A lone tryptophan gives this site its character. It sits on a helix near the end of the target's chain, offering a broad, flat, greasy surface, with hydrophobic neighbours on its own helix and on a second helix beside it. Acidic residues fringe the patch. The target is a GNAT-family acetyltransferase from the bacterium Piscirickettsia salmonis, one of a large family of enzymes that move an acetyl group from acetyl-CoA onto other molecules.

Target sequence: MAYRIEKLKRSHDRKRFDCGVDRVNQYLQKVARQQNDDSESGTIVYCLVDDSQPKTILGFFSLHSTRESLNPVLKKASTKAVGCLLVGWLGVDKDAQSMGIGKVLIHDIFIKFIDYDQMFAAIILDAITDDDRLIKFYKRMGFRTLTDNRYFVTLKTVWATLSEND

The binder is a nanobody, numbered here straight along its chain.

Starting binder sequence: QVQLQESGGGSVQAGGSLTLSCAASGYTDNIIFTGWFRQAPGKENEGVAAIIKNSGTATYADSVKGRFTISRDNAKDTVYLRMNSLKPEDTAIYYCASVVRGRYPPPYSRYWGQGTQVTVSS

Every structure and every verdict on binding below is computed by a structure prediction model; no assay has measured any of it.

The tryptophan is W159. In the starting model the binder's F33, F37, A50 and T59 lie against it, while I32 and I52 reach I114 on the neighbouring helix. Around this greasy centre sit polar contacts: S55 and T57 hydrogen-bond to the target's D117, R101 pairs with D115, and D62 pairs with K156. From CDR3, P107 and Y108 cover H107 and I111, and R110 hydrogen-bonds to the backbone of L162 and E164 while pairing with D166. This is the first working design.

The first candidate carries I32F in CDR1 and P107V in CDR3. It is probably a far worse binder, by the model's reckoning. Before the changes, I32 touches I111 and I114, and P107 touches H107 and I111. Afterwards the model settles on no reliable pose, so there are no new contacts to compare. Phenylalanine's extra bulk may crowd the helix, but the two changes cannot be separated. The working design stays.

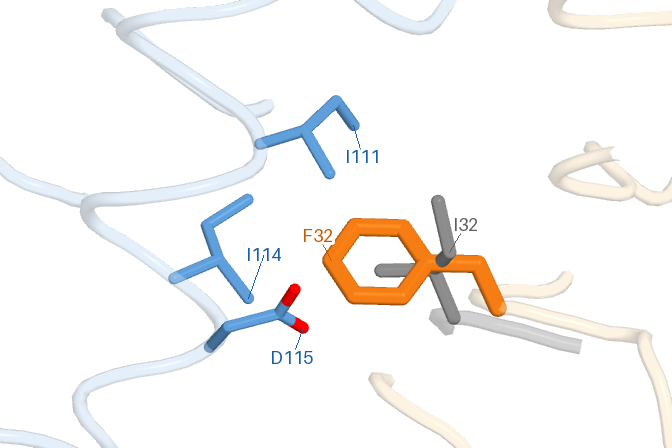
I32F, with the old side chain in gray, the new one in orange and the target's I111, I114 and D115 in blue. Here and below, any dashes link polar atoms that lie close in one sampled model; the text follows the consensus of the predictions, so the two can differ.

R110K is a single change near the end of CDR3. With it, the predicted interaction is essentially undisturbed. K110 still rests on S163, still pairs with D166 and still hydrogen-bonds to the backbone of E164, though the bond to L162 is gone. Lysine's positive charge probably preserves enough of arginine's role. The change brings no gain, so it is not carried forward.

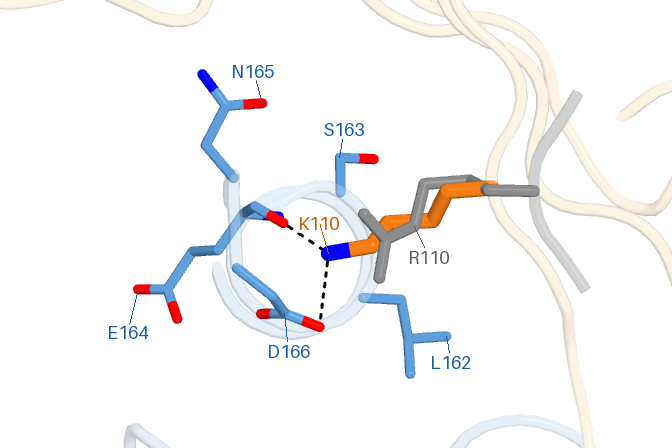
R110K beside the target's L162, S163, E164, N165 and D166.

The next candidate pairs I52V in CDR2 with R110Y. This variant shows much poorer predicted binding. I52 had been touching I114 and L155, and R110 had been holding the L162–D166 stretch; now no trustworthy pose emerges. Tyrosine cannot supply arginine's positive charge, which may matter here, but the trimmed residue at 52 is an equally open suspect. The working design is unchanged.

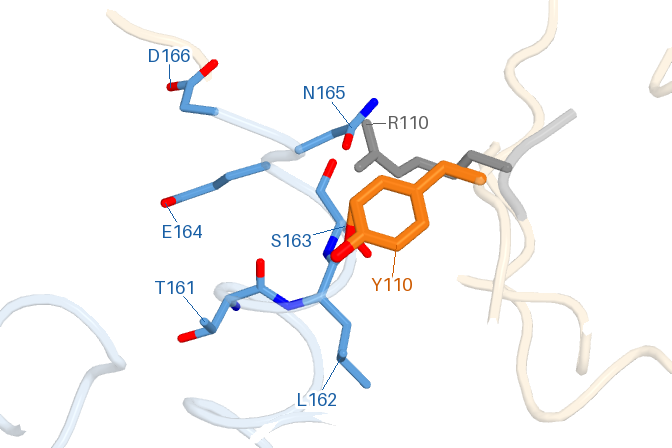
R110Y beside the target's T161, L162, S163, E164, N165 and D166.

F33E and R103L come together, in CDR1 and CDR3. The pair is probably a far worse binder, again as predicted. F33 lies among I114, W159 and L162, whereas R103 has no steady contact with the target. The new complex has no dependable pose. A negative charge is a poor match for so greasy a pocket, a plausible reason for the loss, though R103L is not tested apart from it. Neither change is kept.

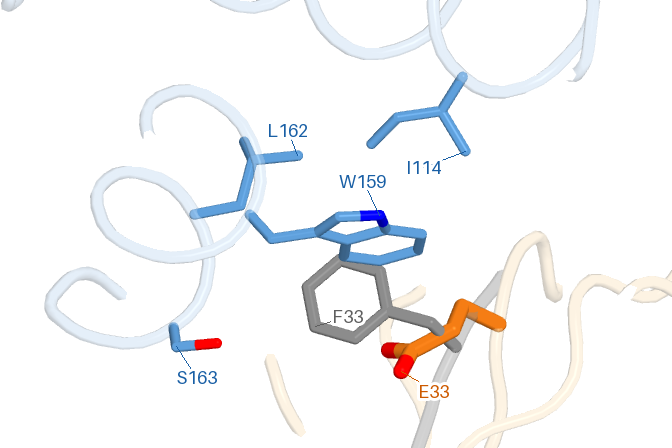
F33E beside the target's I114, W159, L162 and S163.

V99I adds one carbon to a CDR3 side chain. Due to this change alone, the predicted interaction is reinforced. V99 only grazes L162; I99 reaches W159, L162 and S163. The larger aliphatic side chain probably fills space beside the tryptophan that valine leaves open. I99 joins the working design.

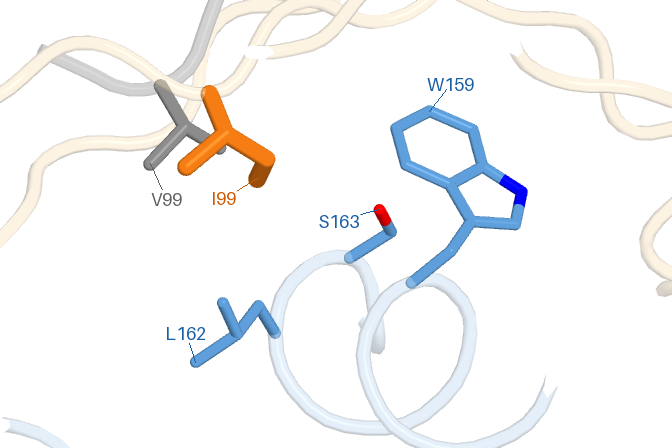
V99I beside the target's W159, L162 and S163.

The following candidate combines S55V in CDR2 with I99V, which undoes the previous step. The variant shows much poorer predicted binding. V55 still touches D117 but loses the serine's hydrogen bond to it, and V99 retreats to L162 alone. Valine's side chain cannot hydrogen-bond, so an acidic partner is probably left unsatisfied, while the tryptophan loses cover. How the damage divides between the two is unknown. The working design keeps S55 and I99.

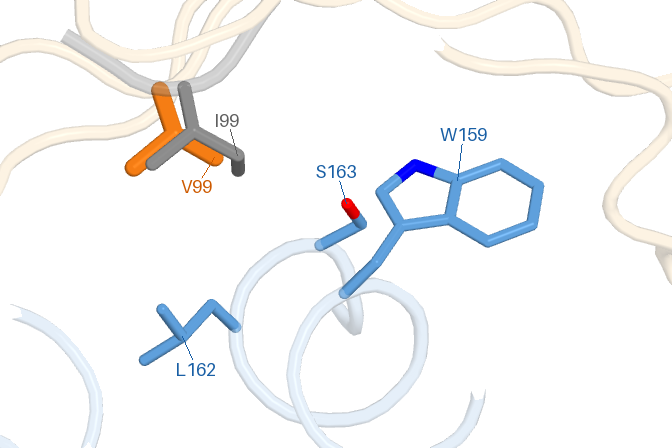
I99V beside the target's W159, L162 and S163.

F33I and Y108F change one aromatic residue in CDR1 and another in CDR3. Together they probably make a better binder, the model suggests. I33 keeps its contact with W159 but gives up I114 and L155. F108 stays on H107 and L162 and now meets I111 as well. Removing the tyrosine's hydroxyl may suit this mostly greasy spot, but the gain belongs to the pair. Both changes are carried forward.

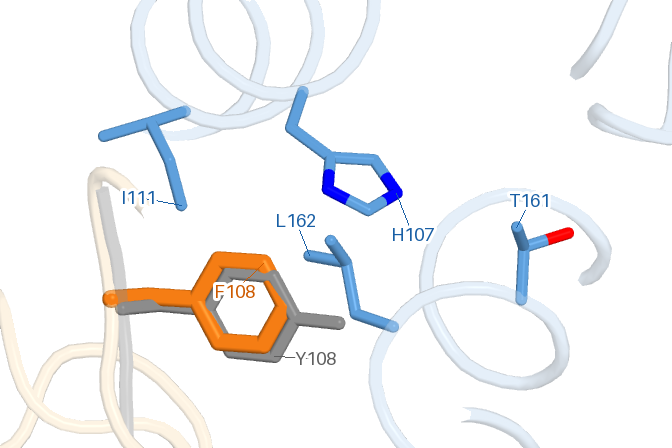
Y108F beside the target's H107, I111, T161 and L162.

R110P returns to the tip of the CDR3 contact. Due to R110P, the predicted interaction is undermined. In the current working design R110 hydrogen-bonds to the backbone of L162 and rests on S163. P110 manages only a glancing touch on L162. Proline's short side chain keeps neither of arginine's two contacts, which probably accounts for the loss. Arginine stays.

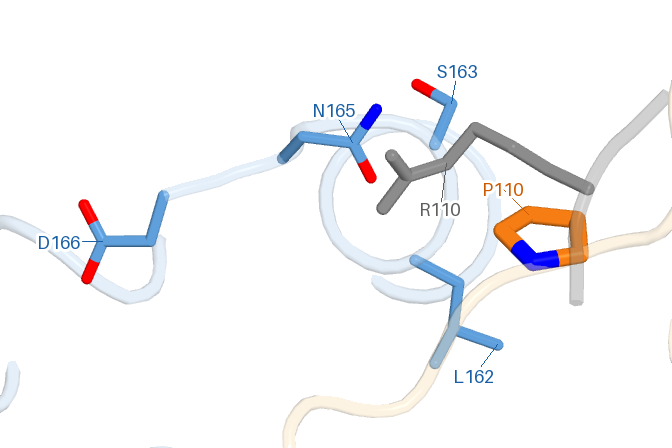
R110P beside the target's L162, S163, N165 and D166.

I52T and R101W alter CDR2 and CDR3 at once. This variant shows poorer predicted binding. T52 keeps its contacts with I114, D117 and L155 and even gains a hydrogen bond to D117. W101, however, lies against I111 and gives up the salt bridge to D115. Losing that charge pairing is a likely cost, though the pair does not prove it. The working design stands.

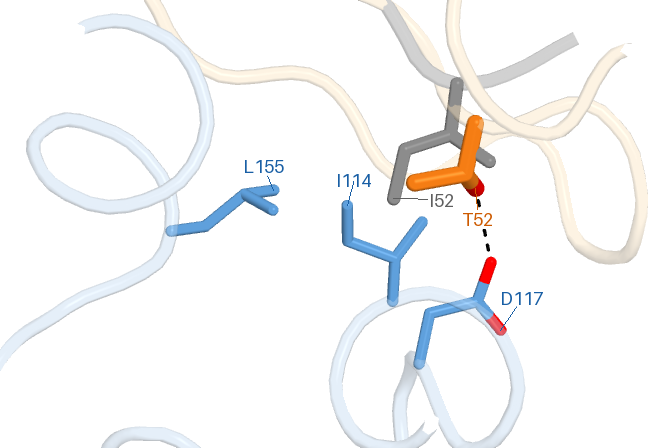
I52T beside the target's I114, D117 and L155.

Position 52 changes again, this time as I52R alongside F108L. The candidate is probably a worse binder, on the model's evidence. R52 keeps the isoleucine's neighbours and adds hydrogen bonds to the backbone of I114 and D117. L108 still touches H107 and I111 but no longer L162. The loss of the aromatic ring may outweigh the new bonds, yet the contacts do not settle the matter. Neither change is kept.

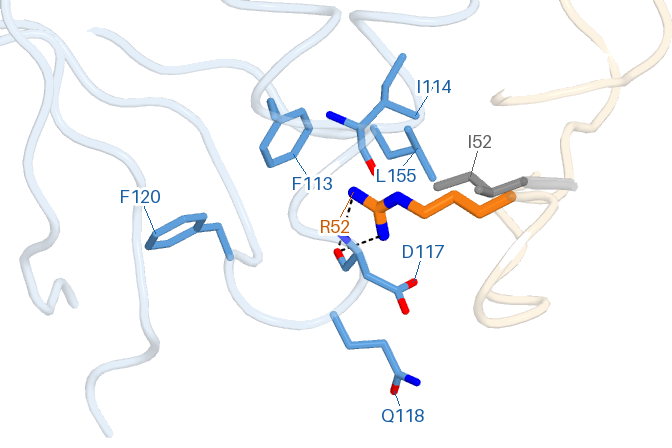
I52R beside the target's F113, I114, D117, Q118, F120 and L155.

I33V and T57V are both small changes, one in CDR1 and one in CDR2. With them, the predicted interaction is undermined. V33 still rests on W159, as I33 does. V57 touches Q118 but loses the threonine's hydrogen bond to D117. That missing bond is the clearer difference and a probable cause, although the slimmer residue at 33 may contribute. The working design keeps I33 and T57.

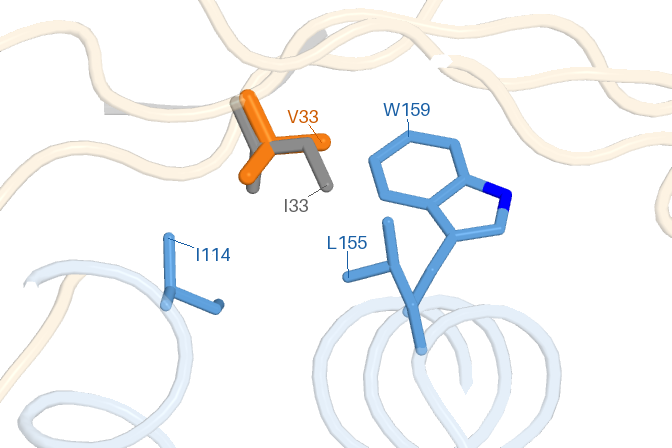
I33V beside the target's I114, L155 and W159.

R110Q removes the charge at 110 but leaves a polar side chain. The variant shows practically unchanged predicted binding. Q110 hydrogen-bonds to the backbone of L162 and E164, while the contact with S163 disappears. An uncharged amide apparently can stand in for arginine here, probably because it can still form hydrogen bonds. With no gain, it is not adopted.

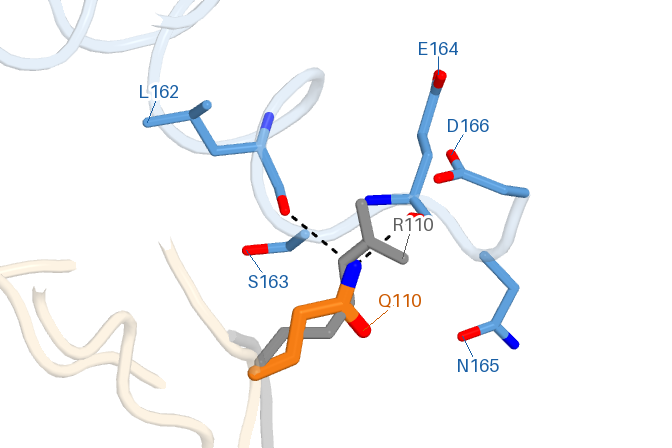
R110Q beside the target's L162, S163, E164, N165 and D166.

T59I in CDR2 arrives with R110E in CDR3. The pair is probably a worse binder, according to the prediction. I59 touches L155 and K156 just as T59 does. E110 still rests on S163 but drops the hydrogen bond to L162. It also brings a negative charge close to the target's own E164 and D166, where repulsion is likely. The two effects remain entangled, and the working design stays.

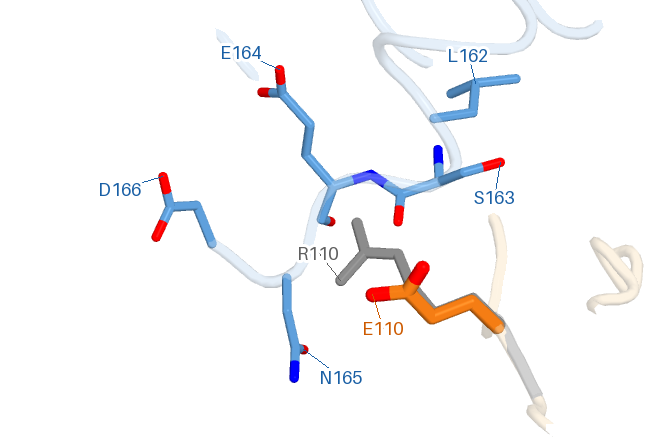
R110E beside the target's L162, S163, E164, N165 and D166.

G102I and R110V put two aliphatic side chains into CDR3. Due to these changes, the predicted interaction is reinforced. Residue 102 has no steady target contact before or after. V110 loses the hydrogen bond to L162 yet keeps its place against S163. Elsewhere F37 now reaches E164 and P105 reaches R4, while Y104 loses several contacts. These shifts do not clearly explain the gain, which belongs to the pair. Both changes enter the working design.

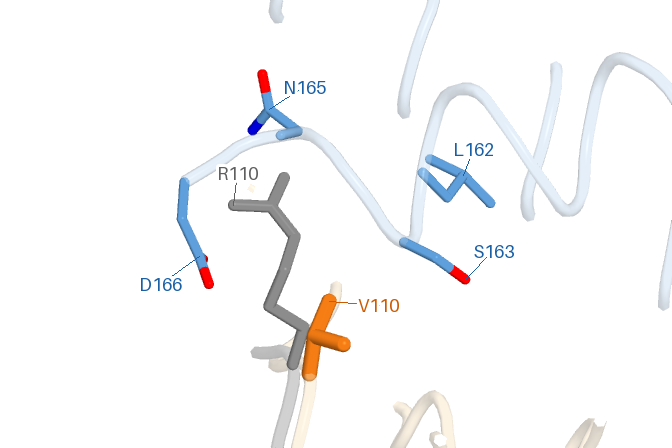
R110V beside the target's L162, S163, N165 and D166.

I33F and I99V reverse two earlier changes. This variant shows much poorer predicted binding. F33 does regain I114 and L162 while holding W159, but V99 now just brushes S163, where I99 had covered W159 and L162. The shorter side chain at 99 probably leaves the tryptophan less well covered, more than the phenylalanine makes up for. The isoleucines remain.

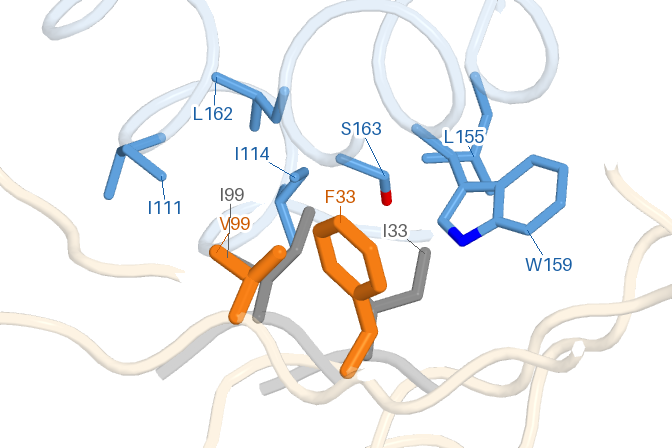
I33F and I99V beside the target's I111, I114, L155, W159, L162 and S163.

G35V, in CDR1, replaces a residue with no side chain beyond a hydrogen. It is probably a far worse binder, in the model's view. G35 only skims W159; V35 presses against it, and the whole binder takes up a different pose. The added bulk probably does not fit where the glycine sits. G35 is retained.

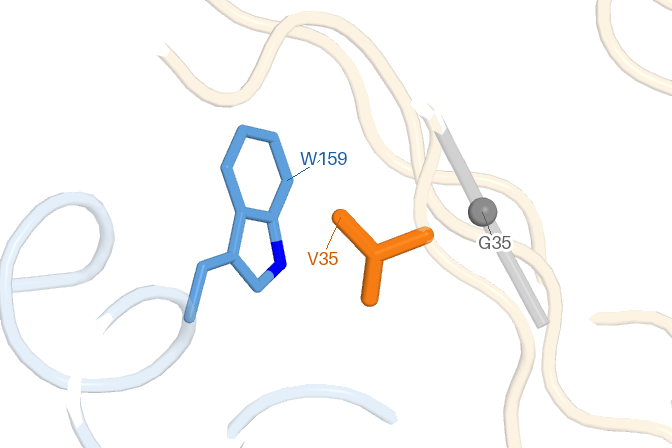
G35V beside the target's W159, with the old binder laid onto the new pose.

The best design is therefore the one reached with G102I and R110V. It differs from the start by F33I, V99I, G102I, Y108F and R110V, and is predicted to bind far better.

Final binder sequence: QVQLQESGGGSVQAGGSLTLSCAASGYTDNIIITGWFRQAPGKENEGVAAIIKNSGTATYADSVKGRFTISRDNAKDTVYLRMNSLKPEDTAIYYCASIVRIRYPPPFSVYWGQGTQVTVSS

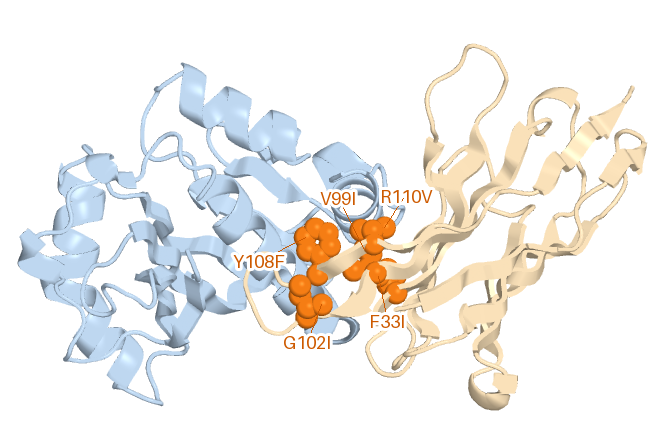
The whole final complex, with the target in pale blue, the binder in pale orange and the side chains that differ from the start as orange spheres.

What this target wants, as far as the predictions go, is a close greasy cover over W159 with well-placed polar contacts at its rim. Position 99 gives the clearest lesson: isoleucine is favored over valine on its own, and both candidates that restore valine, each with a second change, fall far behind. Position 33 also faces the tryptophan. Isoleucine serves there in the best design, and glutamate appears in a candidate that fails badly. Position 35 favors glycine, since even valine displaces the pose.

Toward the acidic rim, the predictions favor small hydroxyl side chains at 55 and 57, facing D117, and a basic one at 101, facing D115. Candidates that lose these contacts all do worse, though always with another change in play. D62, paired with K156, is never varied. At 52, isoleucine bridges I114 and L155, and every candidate that replaces it loses ground, again in company. An aromatic residue at 108 looks sound, with phenylalanine part of a winning pair and leucine part of a losing one.

Position 110 is more forgiving. Lysine and glutamine each match arginine, and valine succeeds together with G102I, so neither charge nor hydrogen bonding seems essential. Proline is disfavored, and glutamate and tyrosine appear only in losing pairs. The things to avoid, then, are bulk at 35, a shortened side chain at 99, negative charge near W159 or beside E164 and D166, and the loss of polar partners for D115 and D117.